Designing an antibody against single-stranded DNA-binding protein

The target was single-stranded DNA-binding protein, with this sequence: MNYAIFTVKVIKNSGQSFFADGTALTELTVQLPQIRKNTAKTILQLSIWGKLSYDVAKYYQPDDYVIIEGYVSIRDLNMDRVVNLIDKQVEISVFKLYPLLLKS

The starting antibody Fv, numbered sequentially along each chain, was: VH: EVQLVESGGGLVQPGGSLRLSCAASEINYSRSLMRWVRQAPGKGLEWVSDIISNGIKSYADSVKGRFSISRDNSKNTMYLQMSDLRAEDTAVYYCARLGTRTSPDRFVWGQGTTVTVSS VL: DIQMTQSPASLSASVGDRVTISCQASQDVYNALNWYQHKPGRAPKLLIFDASSSFTGVPSRFSGSGSGTHFTLTISSLQPEDIATYYCLQRFTTPPTFGGGTKVEIK

All structures and binding effects here were predicted by evaluating modelled interfaces, and none was measured.

The first design carried heavy R35N, in CDR-H1, where the arginine formed a salt bridge with the target's D21. Binding-wise, the variant was predicted to be severely impaired, and the starting design remained the reference. The variant could not be placed reliably on the target. Asparagine is shorter than arginine and uncharged, so it probably could neither reach the aspartate nor balance its charge.

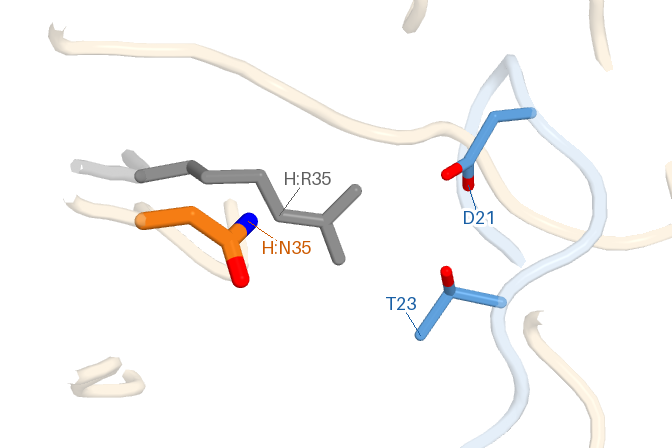
Heavy R35N is overlaid on the earlier pose beside target D21 and T23, with the old side chain gray, the new one orange and target residues blue. Throughout, dashed lines are the polar contacts of just the one model drawn; the description keeps to bonds found in a majority of the models.

The next design combined heavy I52F in CDR-H2 with heavy T100A in CDR-H3. The isoleucine rested against the target's F19, L25 and W49, and the threonine also lay against F19. The predicted outcome for binding was a steep decline, and both edits were dropped. No dependable pose emerged. A rigid phenyl ring may have crowded the hydrophobic patch, or alanine may have left F19 less covered; the pair could not separate these explanations.

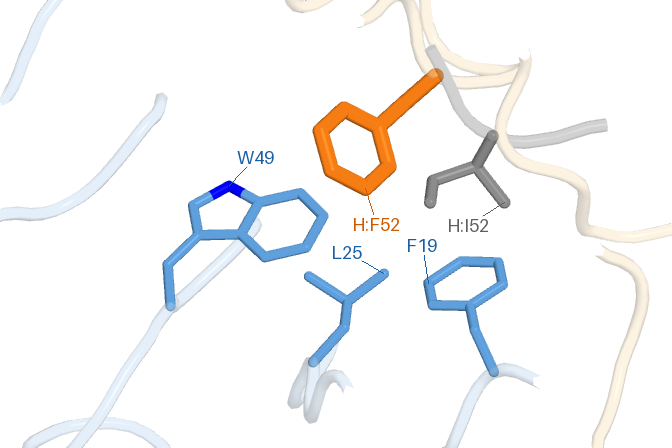
Heavy I52F is shown with target F19, L25 and W49.

Heavy I52S, on its own, replaced the same isoleucine amid target F19, L25 and W49. The edit was predicted to make the antibody bind far worse, so it was discarded. Again the placement was uncertain. A small polar serine would bury little of this greasy surface. Together, the two substitutions suggested that the site suited a medium-sized aliphatic side chain.

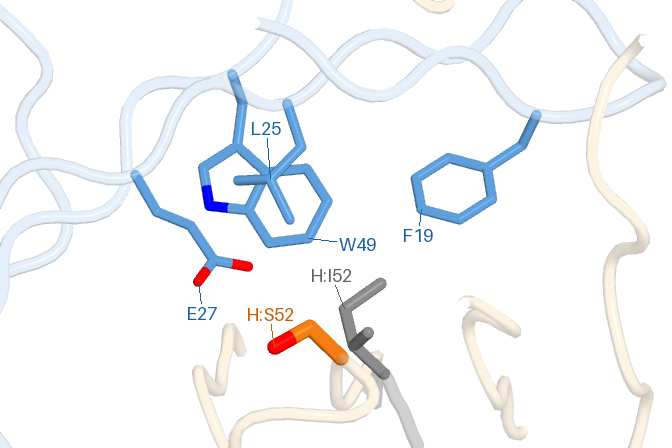
Heavy I52S is shown with target F19, L25, E27 and W49.

Heavy N54H in CDR-H2 was paired with heavy L98V in CDR-H3. The asparagine hydrogen-bonded to the target's E27 and, through backbone, to R75, while the leucine lay against target F19 and D21. In terms of predicted binding, this variant was impaired, and the reference stood. Its pose was too uncertain to read contacts from. Histidine is bulkier than asparagine and valine has less reach than leucine, so either could have disturbed the fit.

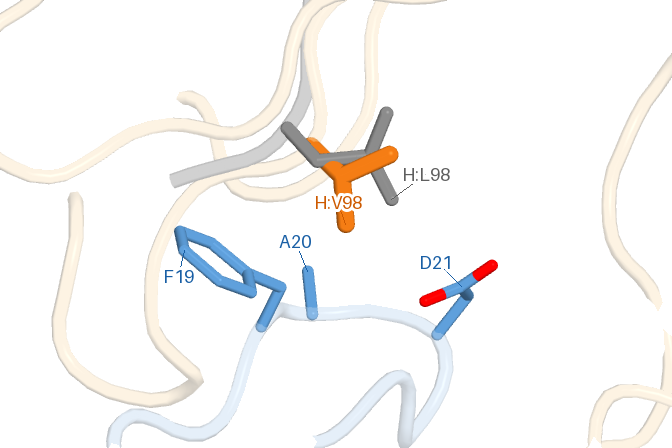
Heavy L98V is overlaid on the earlier pose beside target F19, A20 and D21.

Two edits went into the following design: heavy I56S in CDR-H2 and light F92Y in CDR-L3. The isoleucine leaned on target E27 and W49. The phenylalanine touched target K51 and shared a backbone hydrogen bond with it. The computed outcome was an improvement in binding, and this design became the reference.

Heavy S56 kept contact with W49 and hydrogen-bonded to target W49, E91 and S93. Light Y92 retained the K51 interactions and also reached target Y54. Elsewhere, heavy D50 met W49, heavy N54 bonded to target S47, and the backbone of heavy G55 bonded to target S73. A small hydroxyl plausibly suited this polar stretch of strand better than a hydrocarbon did, although the tyrosine may have shared the credit.

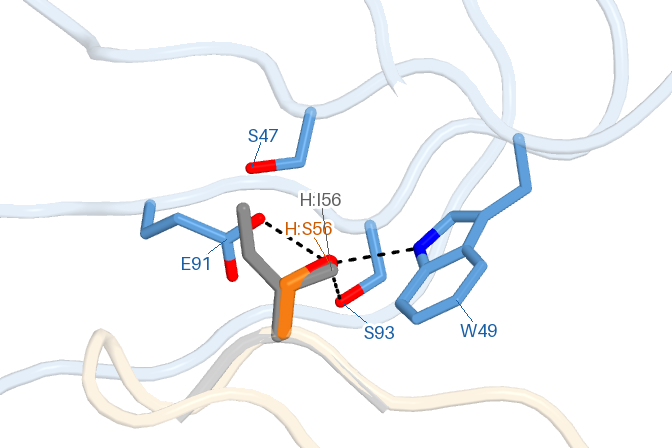
Heavy I56S is shown with target S47, W49, E91 and S93, the old binder overlaid on the new pose.

Heavy N54S came next. In the reference, the asparagine hydrogen-bonded to target S47 and kept its backbone bond to R75. With serine there, the antibody was predicted to bind better, and the edit was carried forward into a new reference.

Heavy S54 bonded to target E27 and preserved the R75 bond. Heavy S56 gained a bond to E27 while losing the one to W49, heavy K57 formed a salt bridge with target E91, and the backbone of heavy G65 bonded to target Y71. Heavy L33 lost contact with W49, and the bond from heavy G55 to S73 disappeared. The smaller residue seemed to let the loop resettle with its hydroxyls facing the glutamate, which would also fit the earlier result with histidine.

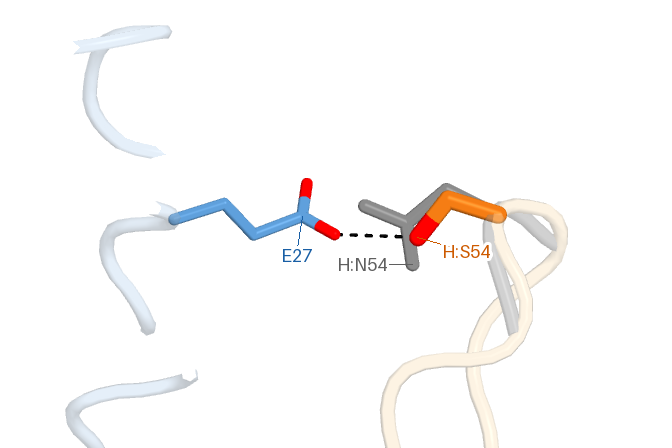
Heavy N54S is shown with target E27, the old binder overlaid on the new pose.

Heavy R31K in CDR-H1 was combined with light Y30D in CDR-L1. The arginine hydrogen-bonded to target S17 and lay against S17 and F19, whereas the tyrosine had no consistent partner. Binding-wise, the variant was predicted to be improved, and it took over as the reference. Heavy K31 reproduced the arginine's contacts, and light D30 formed a salt bridge with target K51. The new charge pair was the more obvious explanation, but neither edit was tested alone.

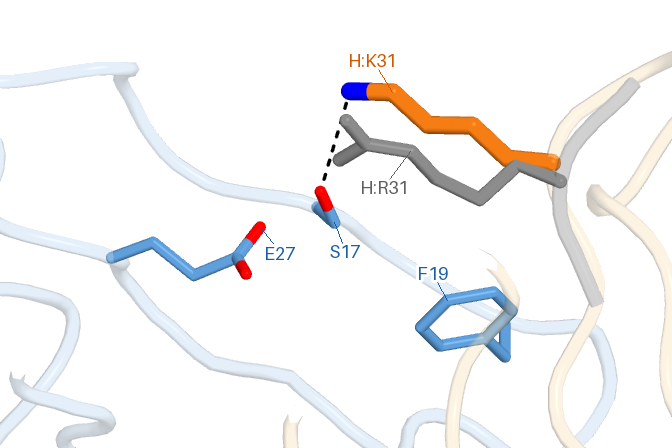
Heavy R31K is shown with target S17, F19 and E27.

Another design introduced heavy S32D in CDR-H1 and heavy F107I in CDR-H3. The serine only grazed target F19, and the phenylalanine rested against target D21. The predicted outcome for binding was essentially no change, and the reference was kept. Heavy D32 remained marginal, while heavy I107 touched both A20 and D21 of the target. Unless the edits offset each other, heavy 107 apparently needed no aromatic ring to cover this loop.

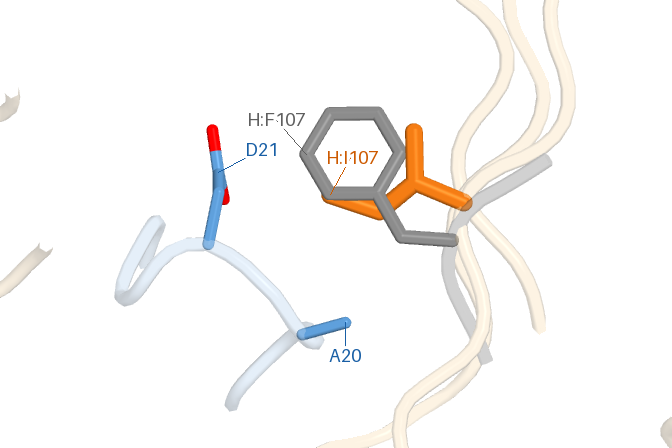
Heavy F107I is shown with target A20 and D21.

Heavy D105N removed a charge from a CDR-H3 residue that had no lasting contact with the target. The antibody was expected to bind about as before, and the edit was not adopted. The asparagine found no partner either, so the charge here probably mattered little to the interface.

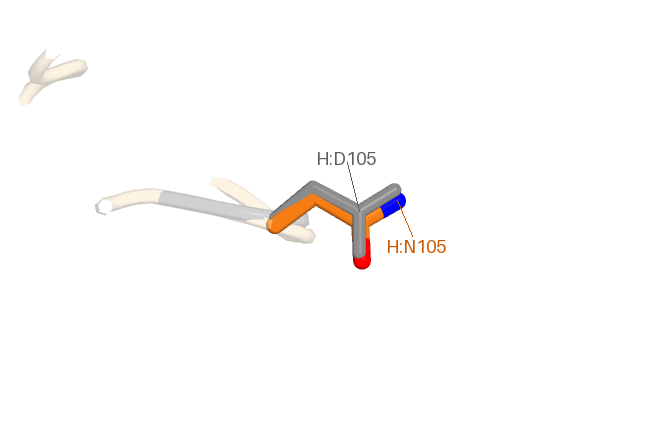
Heavy D105N is shown, with no target residue close enough to draw.

Heavy S54K and heavy S56N altered the two CDR-H2 serines that hydrogen-bonded to target E27, the former also holding the backbone bond to R75. For modelled binding, the variant was greatly impaired, and the serines stayed.

Yet heavy K54 formed a salt bridge with E27 and kept the R75 bond, and heavy N56 bonded to target E27, S47 and E91. Heavy L33 regained W49, and heavy R101 made a backbone bond with target F18. Against this, heavy K31 lost its bond to S17, heavy L33 left target T23, and heavy D50 left W49. These contacts did not readily explain so large a drop. The larger side chains may have shifted the fit or been costly to strip of water; added polar contacts do not guarantee a better interface.

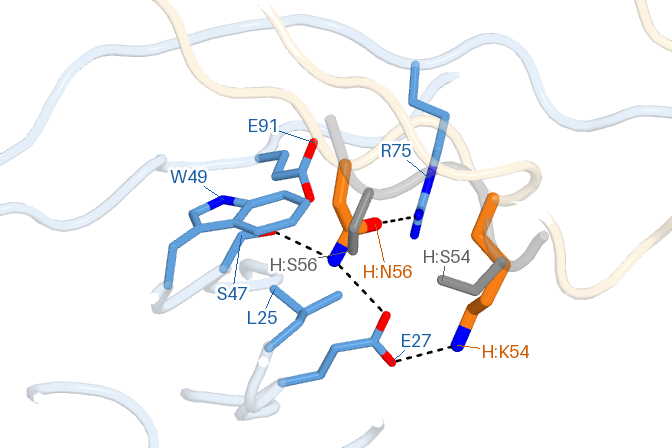
Heavy S56N and S54K are shown with target L25, E27, S47, W49, R75 and E91.

The next edits were heavy R35K and, in CDR-H3, heavy G99I. The arginine now held both the salt bridge to target D21 and a hydrogen bond to T23, and the glycine made a backbone-to-backbone bond with target A20. The predicted outcome was a sharp decline in binding, and neither edit was retained. No trustworthy pose was found. Lysine keeps the charge but lacks arginine's broad hydrogen-bonding head, and a branched side chain could obstruct the close approach that glycine allows. Either might have been responsible.

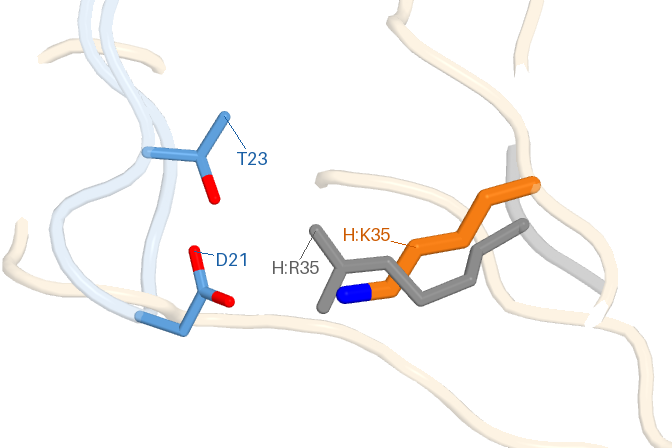
Heavy R35K is overlaid on the earlier pose beside target D21 and T23.

Light S54L changed a CDR-L2 serine that did not regularly touch the target. It made no real difference to predicted binding, and the reference stood. The leucine also stayed clear of the target, so its added hydrophobic surface presumably had nothing to bury against.

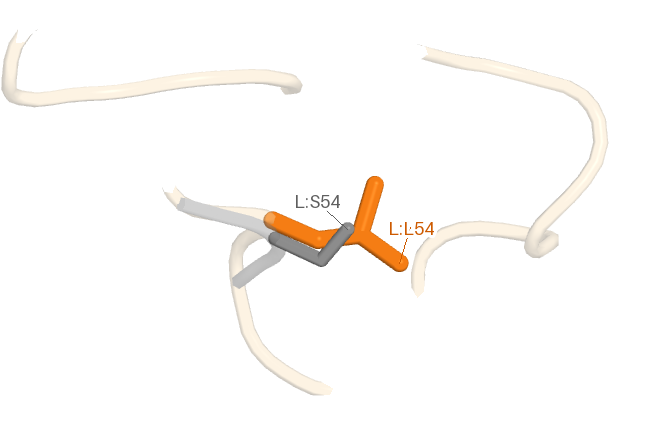
Light S54L is shown, with no target residue near enough to draw.

Light T94P, in CDR-L3, replaced a threonine lying against target W49. Binding-wise, the variant was computed to be about unchanged, and it was set aside. Proline kept the W49 contact, suggesting that a compact side chain sufficed without a hydroxyl. Heavy S56 gained a bond to target R75, while light D30 lost its salt bridge to K51. Either these changes offset each other or neither carried much weight.

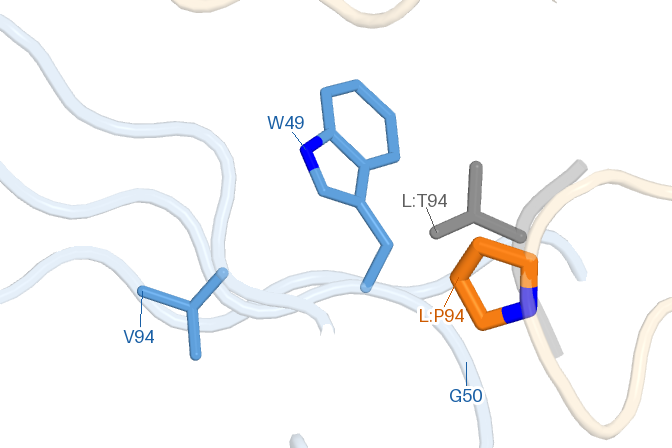
Light T94P is shown with target W49, G50 and V94.

A single edit was then made in CDR-H2, heavy S58T, at a serine that also touched target W49. The predicted outcome for binding was little or no change, so serine was kept. Threonine preserved the contact and added a hydrogen bond to target S93. Such a bond may merely replace one to water, leaving little net gain.

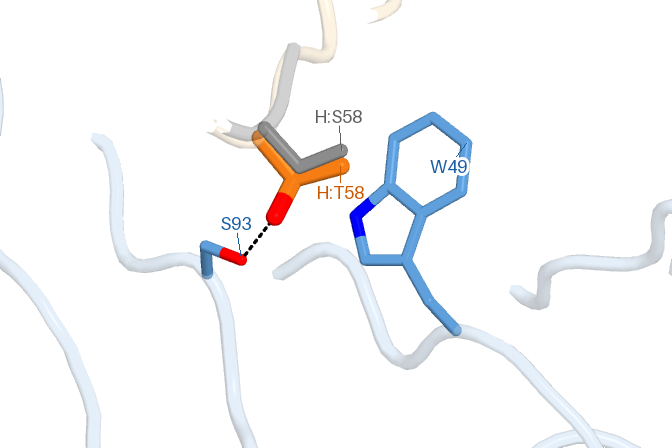
Heavy S58T is shown with target W49 and S93.

Heavy R35I and heavy G99D revisited the arginine that held target D21 and T23 and the glycine bonded to the backbone of A20. The pair was predicted to make the antibody bind much worse, and the reference was unchanged. The complex could not be modelled with certainty. Isoleucine cannot form the salt bridge, and the new aspartate would bring negative charge close to D21. The loss agreed with the other heavy R35 variants, although heavy G99 was never edited alone.

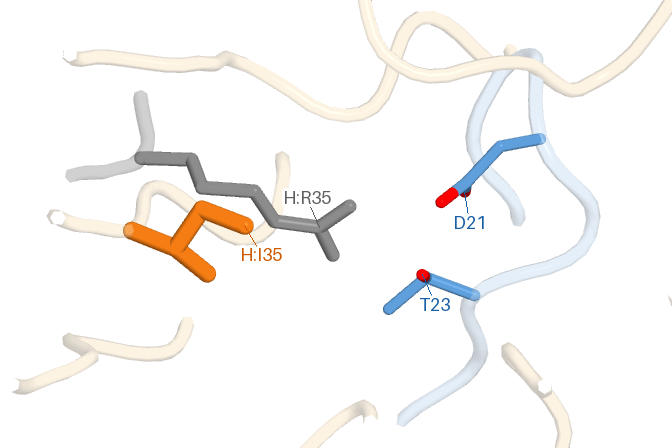
Heavy R35I is overlaid on the earlier pose beside target D21 and T23.

Light N34Y, in CDR-L1, replaced an asparagine that hydrogen-bonded to the backbone of target D21. Predicted binding was heavily impaired, and the edit was rejected. No convincing pose resulted. The large ring probably both removed the hydrogen bond and crowded the space that received the target's loop.

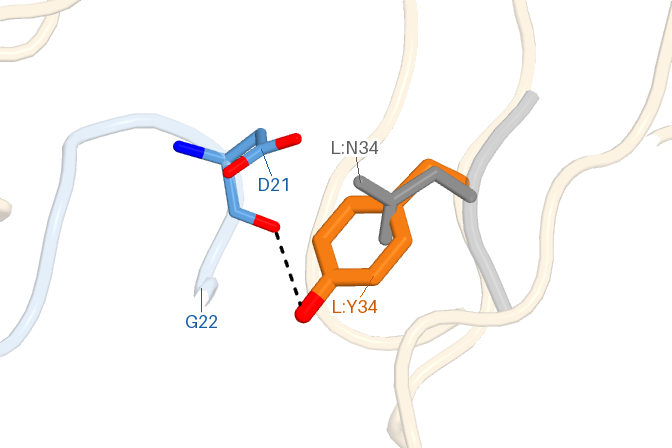
Light N34Y is shown with target D21 and G22.

The best design overall carried heavy R31K, N54S and I56S with light Y30D and F92Y. It was predicted to bind far better than the start, with a confidently modelled interface. Its sequence was: VH: EVQLVESGGGLVQPGGSLRLSCAASEINYSKSLMRWVRQAPGKGLEWVSDIISSGSKSYADSVKGRFSISRDNSKNTMYLQMSDLRAEDTAVYYCARLGTRTSPDRFVWGQGTTVTVSS VL: DIQMTQSPASLSASVGDRVTISCQASQDVDNALNWYQHKPGRAPKLLIFDASSSFTGVPSRFSGSGSGTHFTLTISSLQPEDIATYYCLQRYTTPPTFGGGTKVEIK

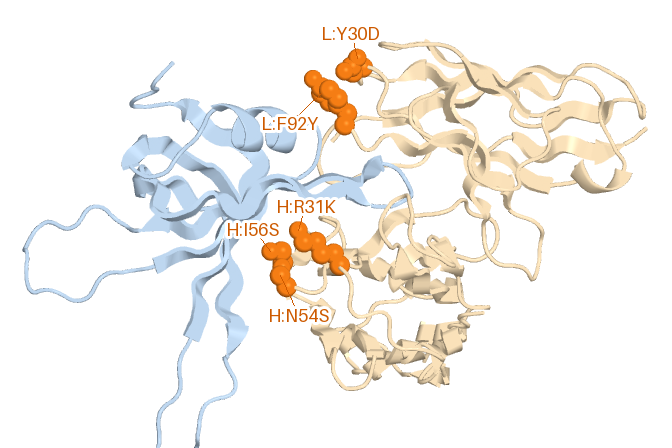
The whole final complex is shown with the target pale blue, the binder pale orange and the side chains that differ from the start as orange spheres.

The predictions favored a binder that closely enclosed the target's loop from A20 to G22. This meant arginine at heavy 35 for D21 and a small amide at light 34 for its backbone, with heavy G99 and light R91 supplying further bonds to the loop's backbone. The target's F19, L25 and W49 were best served by aliphatic packing, above all from heavy I52, with heavy L33 and L98 also covering F19. Near target E27, small hydroxyl side chains at heavy 54 and 56 were preferred. The best design also paired heavy K57 with target E91 and placed light D30 and Y92 at target K51, though their separate contributions were unresolved.

The predictions disfavored replacing heavy R35, making heavy 52 small and polar, and putting a large ring at light 34. Designs with bulk at heavy 52, 54 or 99 also fared poorly, always alongside a second edit. Editing residues that did not reach the target, without creating a contact, brought no predicted benefit.